The starting design was a 112-residue nanobody modelled against ribosomal silencing factor RsfS from the Bacteroidota/Chlorobiota group.

Target sequence: MLASFCAKITEEKLAHEVLILNLTEIEVSPSDYFVICSCDSDVQIAAVVDEIMFECRESDIKKPRVEGLKGGTWVILDFFDVVVHVMHKKARDFYKLEKLWGDAVFSKLSKSGRTITIKNDELKSLLM

Starting nanobody: EVQLVESGGGLVQAGGSLRLSCVASGITLSKLLMAWYRQPPGNERDWVATIYIVLTRYADSVKGRFTVSRDNAKNTLYLQMNSLEPEDTATYYCWDRDNKIWGQGTLVTVSS

Folding the sequences together gives this model.
């Protein structure tokens, strides 16, 4: 699963607040899935992006189109069906993509690397 | 007072071009996601194109013929429509996801 593949890499590079959004039931969305993560610096953002690109090459996954925004504090990797948002924590808090896409099905990775759907009170807290 | 206003619709012959505009007043257009929809006569509203940040997506029926763009300085969303076909006849709506508002629509009629 490309979305969980990318999410695991972001966690391995110590990104935090890593979410997988399933957008497949949303009428107007740019992709089937988002992966969203938070980084503490532009250096970490670059490291996350570089690692995703490296792992794609090693796994024969077609490389995404990469777009840098806001002076490098927000990078988008566009795999067409999956869009990865690698964001400085300040940009993450300002744009609140979780709220914008609140109708998505939200998931996170367990410590074992399994995808866990976020439900009920945890979801409500996330969207606050 | 807050509204999106589409313009640029009209009657055009098949093979022609039109450029639609969607101008916001009373708000700043979304920086994240905006879209164009169309509603053919007697049919449901269909998605046409999306602009999400720097990414664009198109319905298969318009891919290669239509181009969505925006000018944040002018608070305007655009749809350039080339090689128009009679099947493109519809009322075209812009949609601003962040503000959750629709425009009033502009009619495009493509004659053969």
């Amino acid at each position: 699963m490309l979305a969980s593949f990318c999410a695991k890499i972001t966690e391995e590079k110590l990104a935090h607040e890593v979410l997988i959004l399933n957008l497949t039931e949303i009428e107007v969305s740019p992709s089937d899935y988002f992966v969203i993560c938070s980084c503490d610096s532009d250096v970490q953002i670059a490291a996350v992006v570089d690692e995703i690109m490296f792992e794609c090459r090693e796994s024969d996954i077609k490389k995404p189109r990469v777009e840098g925004l806001k002076g490098g504090t927000w990078v988008i990797l566009d795999f067409f069906d999956v869009v990865v948002h690698v964001m400085h924590k300040k940009a993450r808090d300002f744009y609140k993509l979780e709220k914008l896409w609140g109708d998505a099905v939200f998931s996170k990775l367990s410590k074992s690397g399994r995808t866990i759907t976020i439900k009920n009170d945890e979801l409500k807290s996330l969207l606050m | 007072e807050v509204q999106l206003v589409e313009s640029g619709g009209g009657l055009v012959q098949a093979g022609g071009s039109l450029r639609l505009s969607c101008v916001a007043s009373g708000i700043t257009l979304s920086k994240l996601l905006m879209a164009w929809y169309r509603q053919p006569p007697g049919n449901e509203r269909d998605w046409v194109a999306t602009i999400y940040i720097v990414l664009t997506r198109y319905a298969d029926s318009v891919k290669g013929r239509f181009t969505v763009s925006r000018d944040n300085a002018k608070n305007t969303l655009y749809l350039q429509m080339n090689s128009l076909e009679p099947e493109d006849t519809a009322t075209y709506y812009c949609w601003d996801r962040d503000n959750k508002i629709w425009g009033q629509g502009t009619l495009v009629t493509v004659s053969s």

With residues numbered sequentially along each chain, not by an antibody scheme, the binder's CDR2 laid Tyr52, Ile53, Val54 and Leu55 across the target's strands, while its Arg57 formed a salt bridge with target Asp78. CDR1 and CDR3 reached the target's helical Leu100 and Trp101, and framework side chains met a target loop at Val28. All structures and effects on binding described here were computed rather than measured. Each mutant was made from the best design so far, the incumbent, and compared with it.

## Mutant 1

Binder leucine 55, which rested against target Asp78 and Val83, was changed to asparagine. Predicted binding was far weaker, and no reliable pose emerged. Burying a polar amide beside the valine was probably costly.

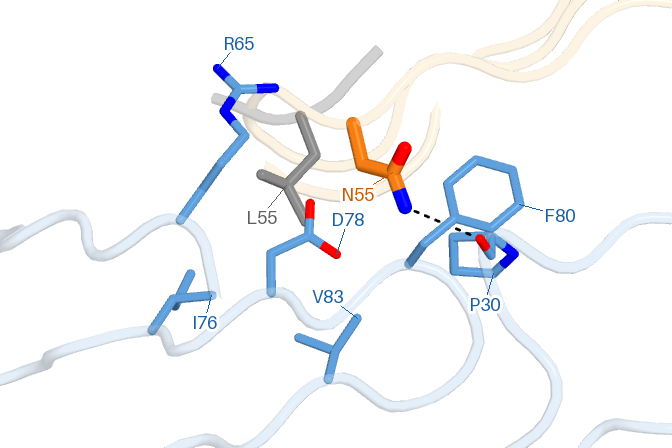
Leucine 55 to asparagine, with the old side chain gray, the new one orange and target residues, including Asp78 and Val83, blue. Throughout, dashed lines are the polar contacts of just the one model drawn; the description keeps to bonds found in a majority of the models.

## Mutant 2

Isoleucine 53 to tryptophan was paired with leucine 55 to isoleucine. The former site touched target Trp74 and Ile76, the latter Asp78 and Val83. Predicted affinity was higher, and this became the incumbent. Both positions kept their partners and Ile55 added target Ile76, although binder Tyr52 lost its hydrogen bond to target His85. Fuller hydrophobic coverage of the strands may have helped, but neither mutation could be credited alone.

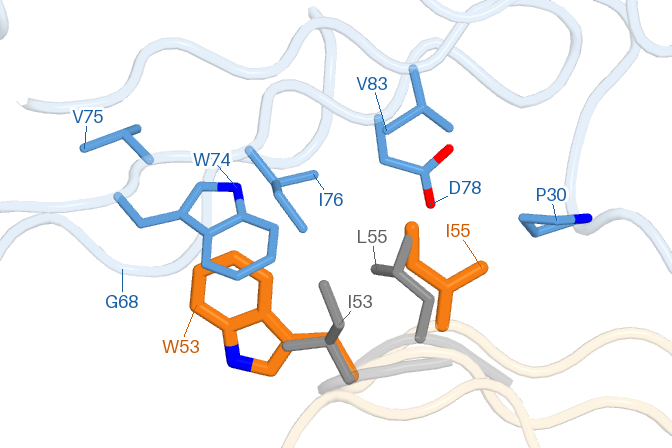
Isoleucine 53 to tryptophan and leucine 55 to isoleucine, beside target Trp74, Ile76 and Val83.

## Mutant 3

This mutant combined leucine 33 to methionine, alanine 35 to arginine and tyrosine 52 to glutamate. Leu33 had contacted target Val28 and Trp101, Ala35 had grazed Val28, and Tyr52 had lain against target Pro30, Phe34 and His85. Predicted binding was greatly reduced, with no dependable pose. Two new charges facing largely nonpolar surface offered a plausible cause.

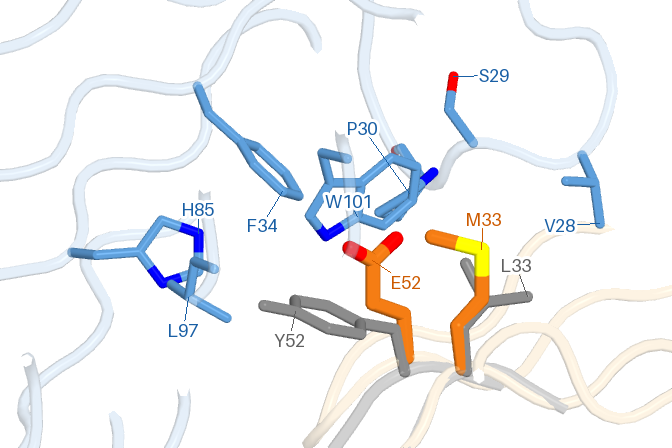
Tyrosine 52 to glutamate and leucine 33 to methionine, overlaid on the incumbent's pose near target Phe34 and Trp101.

## Mutant 4

Tyrosine 52 to phenylalanine removed the hydroxyl from the ring facing target Pro30, Phe34 and His85. The mutant was expected to be a weaker binder. The ring exchanged His85 for target Leu97, Leu100 and Trp101, and binder Ile55 lost target Asp78. The hydroxyl may have helped position CDR2, even without a hydrogen bond to His85 in the incumbent.

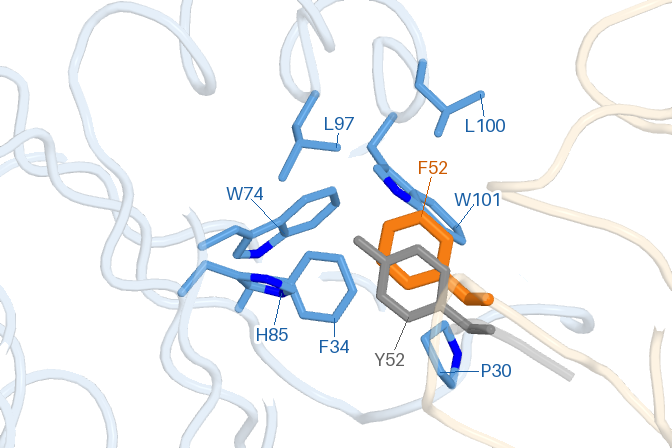
Tyrosine 52 to phenylalanine, among target Phe34, His85 and Leu97.

## Mutant 5

Lysine 31 to arginine, threonine 50 to proline and arginine 57 to serine came together. Lys31 had touched target Trp74, Thr50 had hydrogen-bonded to the target backbone at Val28, and Arg57 had done so at Pro30 and Phe80 while pairing with Asp78. Predicted affinity was much lower, and placement was uncertain. Proline lacks threonine's hydroxyl and serine lacks arginine's reach, so these polar anchors were probably lost.

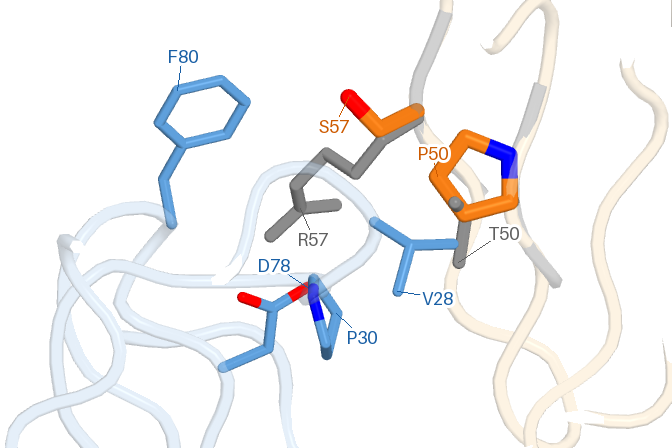
Arginine 57 to serine and threonine 50 to proline, overlaid on the incumbent's pose near target Val28 and Asp78.

## Mutant 6

Alanine 35, scarcely in reach of target Val28, was mutated to methionine. Predicted binding was essentially unchanged, and the incumbent stayed. Met35 settled against Val28, but binder Leu33 lost that contact, and gains and losses elsewhere apparently cancelled too.

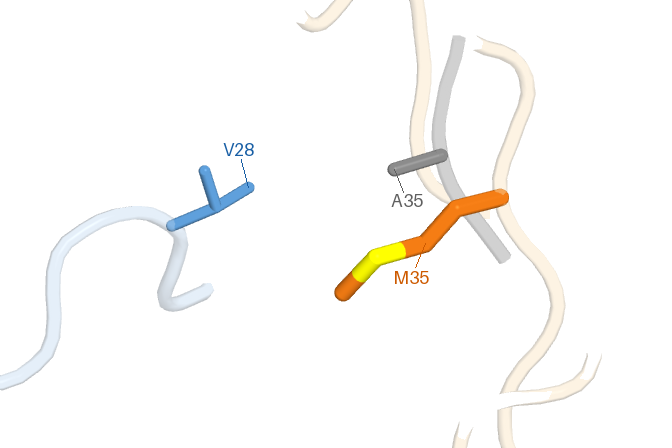
Alanine 35 to methionine, beside target Val28.

## Mutant 7

Leucine 33 to serine shortened a side chain that met target Val28 and Trp101. Predicted affinity was lower. Serine only brushed Trp101, and binder Thr50 lost its hydrogen bond to the Val28 backbone. Leucine's nonpolar bulk probably helped seat the binder between the target's loop and helix.

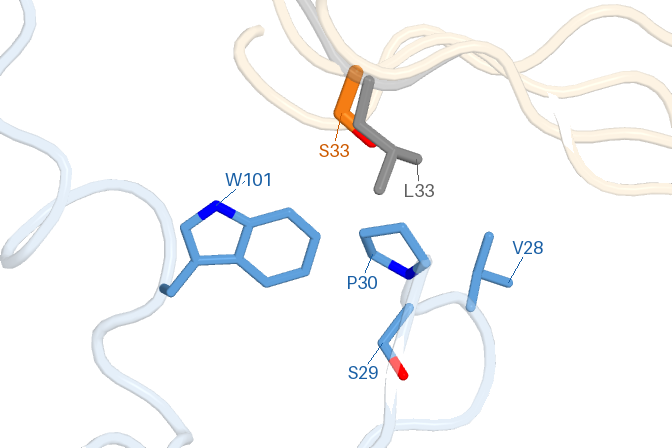
Leucine 33 to serine, near target Val28 and Trp101.

## Mutant 8

The mutations were threonine 50 to tryptophan, tryptophan 53 to serine and arginine 97 to tryptophan. Thr50 had held target Val28, Trp53 had covered target Trp74 and Ile76, and Arg97 had engaged the target's Leu100 backbone, Trp101 and Asp103. Together they were predicted to destabilize the complex severely, leaving no credible pose. Crowding, lost packing and a lost salt bridge could each have contributed.

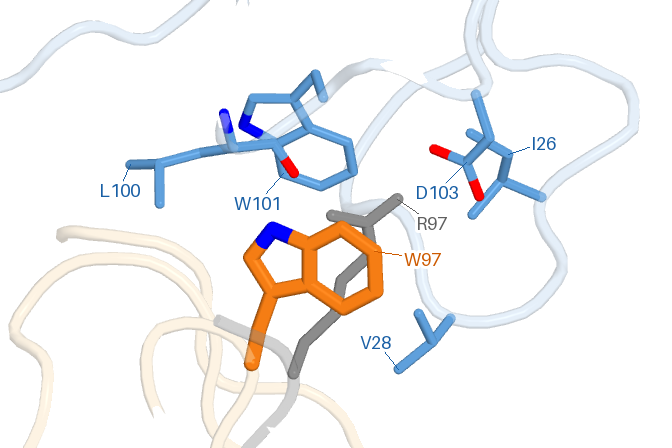
Arginine 97 to tryptophan, overlaid on the incumbent's pose near target Leu100, Trp101 and Asp103.

## Mutant 9

Leucine 33 to aspartate altered the contact with target Val28 and Trp101, and arginine 57 to lysine the links to target Pro30, Asp78 and Phe80. Predicted binding was much weaker, and the geometry was unresolved. Aspartate probably suited its nonpolar neighbours poorly, while lysine keeps arginine's charge without its spread of hydrogen-bond donors.

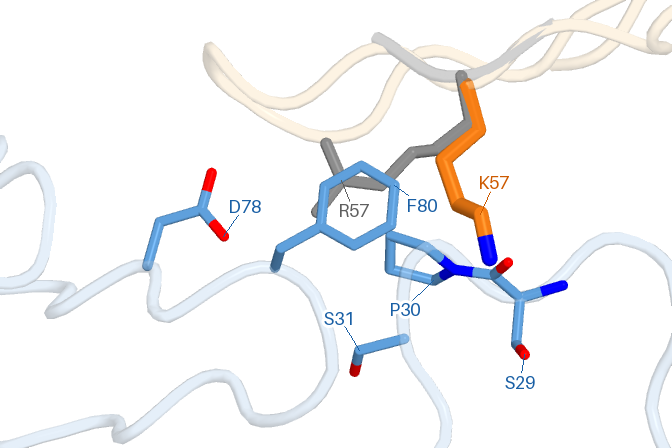
Arginine 57 to lysine, overlaid on the incumbent's pose near target Pro30, Asp78 and Phe80.

## Mutant 10

Lysine 31 to asparagine, tyrosine 52 to arginine and valine 54 to tyrosine replaced, respectively, the partners of target Trp74, of the Pro30, Phe34 and His85 patch, and of Glu67. This was expected to be a far weaker binder and could not be placed reliably. A charge in the tyrosine's site was one possible cause, though not an isolated one.

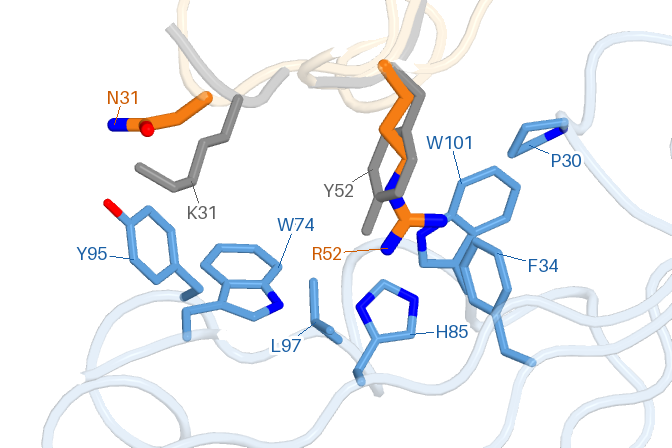
Tyrosine 52 to arginine and lysine 31 to asparagine, overlaid on the incumbent's pose near target Phe34, Trp74 and His85.

## Mutant 11

Isoleucine 55 to alanine trimmed the side chain lying on target Ile76, Asp78 and Val83. Predicted binding was improved, and Ala55 joined Trp53 in the incumbent. Alanine made only glancing contacts, and binder Arg57 lost its salt bridge and its hydrogen bond to target Phe80. However, binder Tyr37, Thr50 and Val54 gained target Val28, Pro30 and Arg65, respectively. The binder may have resettled, but the contacts did not clearly explain the gain.

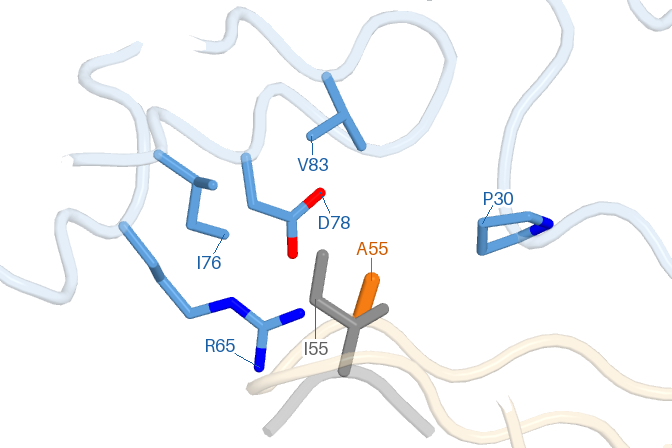
Isoleucine 55 to alanine, near target Ile76, Asp78 and Val83.

## Mutant 12

Tryptophan 53 to valine accompanied arginine 97 to histidine. Trp53 had spanned target Glu67, Trp74 and Ile76, while Arg97 had touched target Trp101 and hydrogen-bonded to the Leu100 backbone. Predicted affinity was far lower, with no trustworthy pose. Shortening both side chains may have removed support from two parts of the interface.

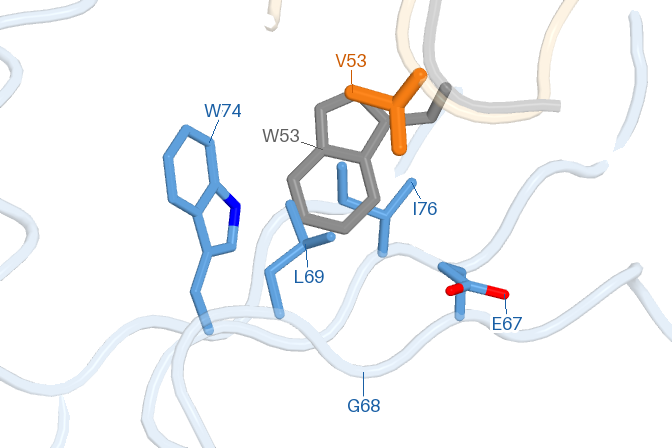
Tryptophan 53 to valine, beside target Glu67, Trp74 and Ile76.

## Mutant 13

Leucine 33, next to target Pro30 and Trp101, was changed to tyrosine, and tyrosine 52, on target Pro30, Phe34 and His85, to glutamine. Predicted binding was sharply reduced, and the arrangement was uncertain. A ring added at 33 apparently could not replace the one removed at 52, and may itself have crowded the site.

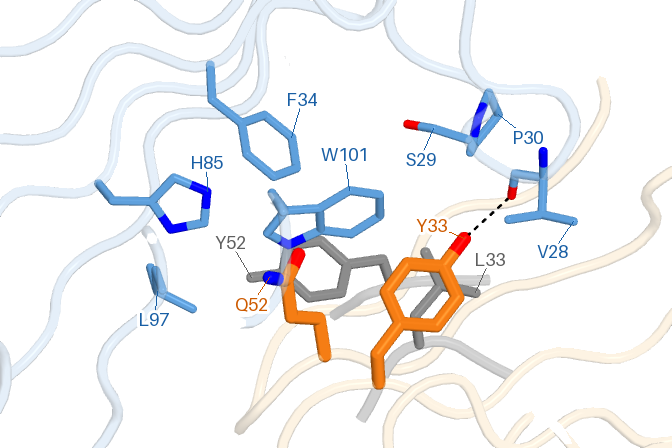
Leucine 33 to tyrosine and tyrosine 52 to glutamine, near target Pro30, Phe34 and Trp101.

## Mutant 14

Tyrosine 52 to leucine changed only the residue facing target Pro30, Phe34 and His85. It was predicted to destabilize the complex greatly, and no convincing pose remained. Hydrophobicity alone seemed insufficient where a flat ring had met the target's own rings.

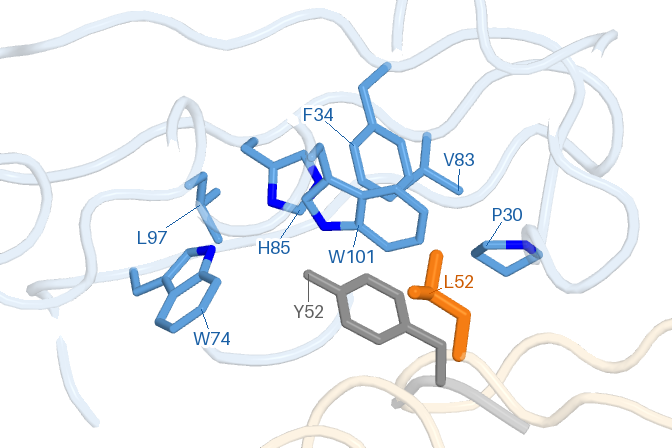
Tyrosine 52 to leucine, overlaid on the incumbent's pose near target Pro30, Phe34 and His85.

## Mutant 15

Tryptophan 53 and alanine 55 were both mutated to glutamine. The former had covered target Glu67, Trp74 and Ile76, and the latter had skimmed target Pro30, Arg65, Asp78 and Val83. Predicted binding was far weaker, without a reliable placement. Flexible amides were probably poor partners for the nonpolar side chains on these strands.

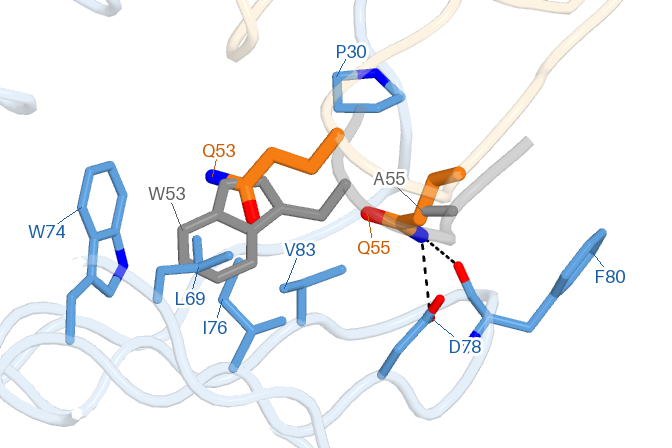
Tryptophan 53 and alanine 55 to glutamine, near target Trp74, Ile76 and Val83.

## Mutant 16

Tyrosine 52 to isoleucine was combined with aspartate 98 to methionine. Tyr52 had met target Pro30, Phe34 and His85, and Asp98 had touched target Leu100. Predicted affinity was much lower, and the pose was doubtful. Loss of the ring was a likely cause, as with leucine, although Met98 may have contributed.

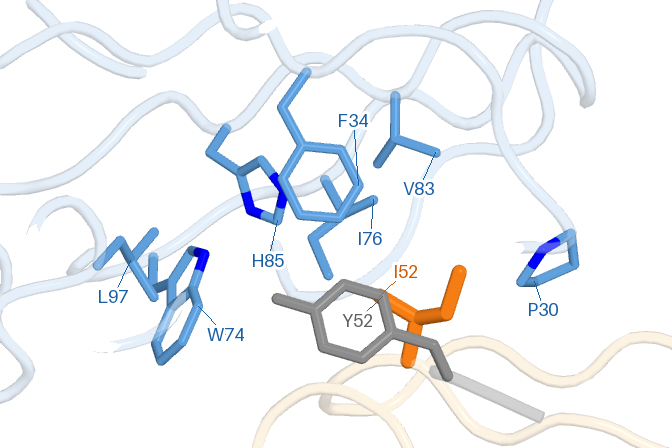
Tyrosine 52 to isoleucine, among target Pro30, Phe34 and His85.

## Mutant 17

Tryptophan 53, lying across target Glu67, Trp74 and Ile76, was changed to valine on its own. The result was expected to be a much weaker binder. Valine kept Glu67 and Ile76 and reached target Leu69 but lost Trp74, while binder Val54 lost a backbone hydrogen bond to Glu67. With only alanine at 55, valine perhaps left too little bulk against the strands.

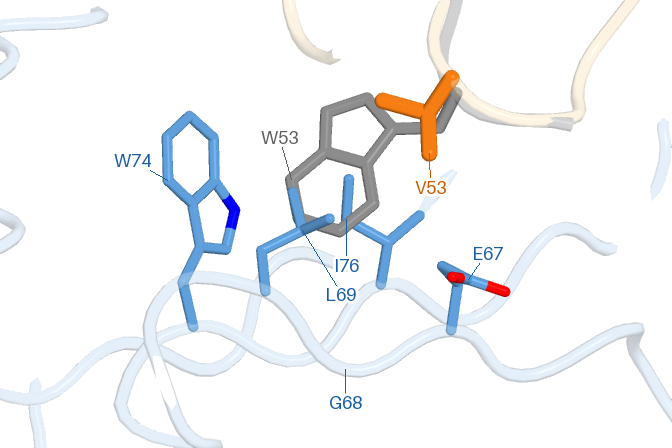
Tryptophan 53 to valine, near target Glu67, Leu69, Trp74 and Ile76.

## Mutant 18

Tyrosine 52 to glutamate and arginine 97 to serine replaced the ring on target Pro30, Phe34 and His85 and the side chain reaching target Leu100 and Trp101. Predicted binding was greatly reduced, and no clear pose was found. Burying a carboxylate while giving up a hydrogen bond to the target backbone was probably unfavorable.

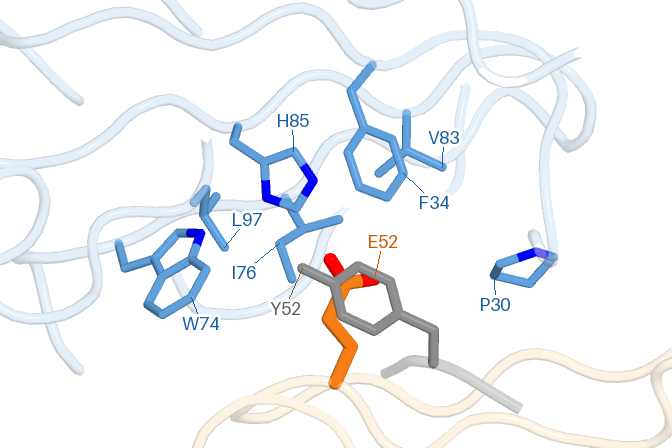
Tyrosine 52 to glutamate, among target Pro30, Phe34 and His85.

## Mutant 19

Tryptophan 53 to valine, alanine 55 to isoleucine and arginine 97 to histidine were made together. Trp53 had covered target Glu67, Trp74 and Ile76, Ala55 had grazed the surface around target Asp78 and Val83, and Arg97 had held target Leu100 and Trp101. Predicted binding was stronger, and all three were carried forward.

Val53 contacted target Trp74 and Ile76, Ile55 met target Asp78 and Val83, and His97 lay against target Val28 and Leu100. Binder Tyr52 regained its hydrogen bond to target His85. Only Ile55 distinguished this design from mutant 12, so it made the difference in that background, perhaps by supplying bulk that valine lacked.

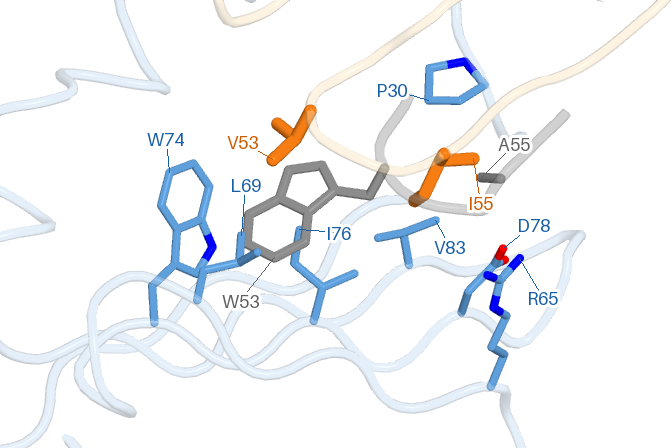
Tryptophan 53 to valine and alanine 55 to isoleucine, beside target Trp74, Ile76, Asp78 and Val83.

## What the predictions favored

Mutant 19 was the best design overall, with far higher predicted affinity than the start. Its net mutations were isoleucine 53 to valine, leucine 55 to isoleucine and arginine 97 to histidine, and its interface was modelled with confidence.

Final nanobody: EVQLVESGGGLVQAGGSLRLSCVASGITLSKLLMAWYRQPPGNERDWVATIYVVITRYADSVKGRFTVSRDNAKNTLYLQMNSLEPEDTATYYCWDHDNKIWGQGTLVTVSS

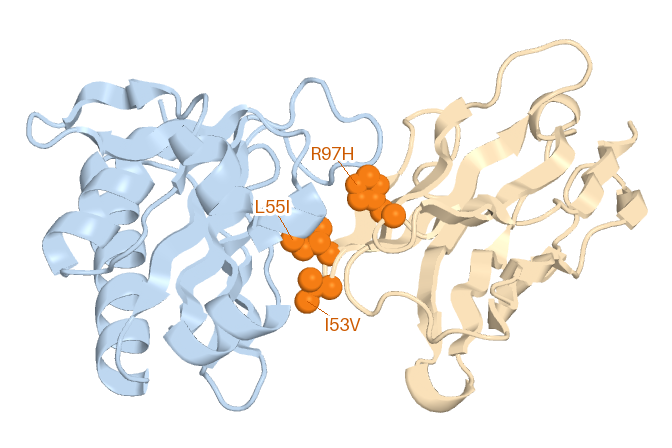
The final complex, with the target pale blue, the binder pale orange and side chains differing from the start as orange spheres.

The predictions favored an interface built around CDR2, with tyrosine at binder position 52 against target Pro30, Phe34 and His85. Phenylalanine there lowered predicted affinity, and every mutant lacking the ring fared far worse. Binder positions 53 and 55 did best as a matched nonpolar pair over target Trp74, Ile76 and Val83: tryptophan suited alanine, whereas valine succeeded only alongside isoleucine, in a design also carrying His97.

Around this core, the favored binders kept leucine at 33 against target Trp101, threonine at 50 beside target Val28, arginine at 57 near target Asp78 and the loop backbone, and arginine or histidine at 97 by target Leu100. The evidence for 50, 57 and 97 came only from combined mutations. The predictions argued against removing the ring at 52, putting polar or charged side chains at 33, 53 or 55, and leaving both 53 and 55 small.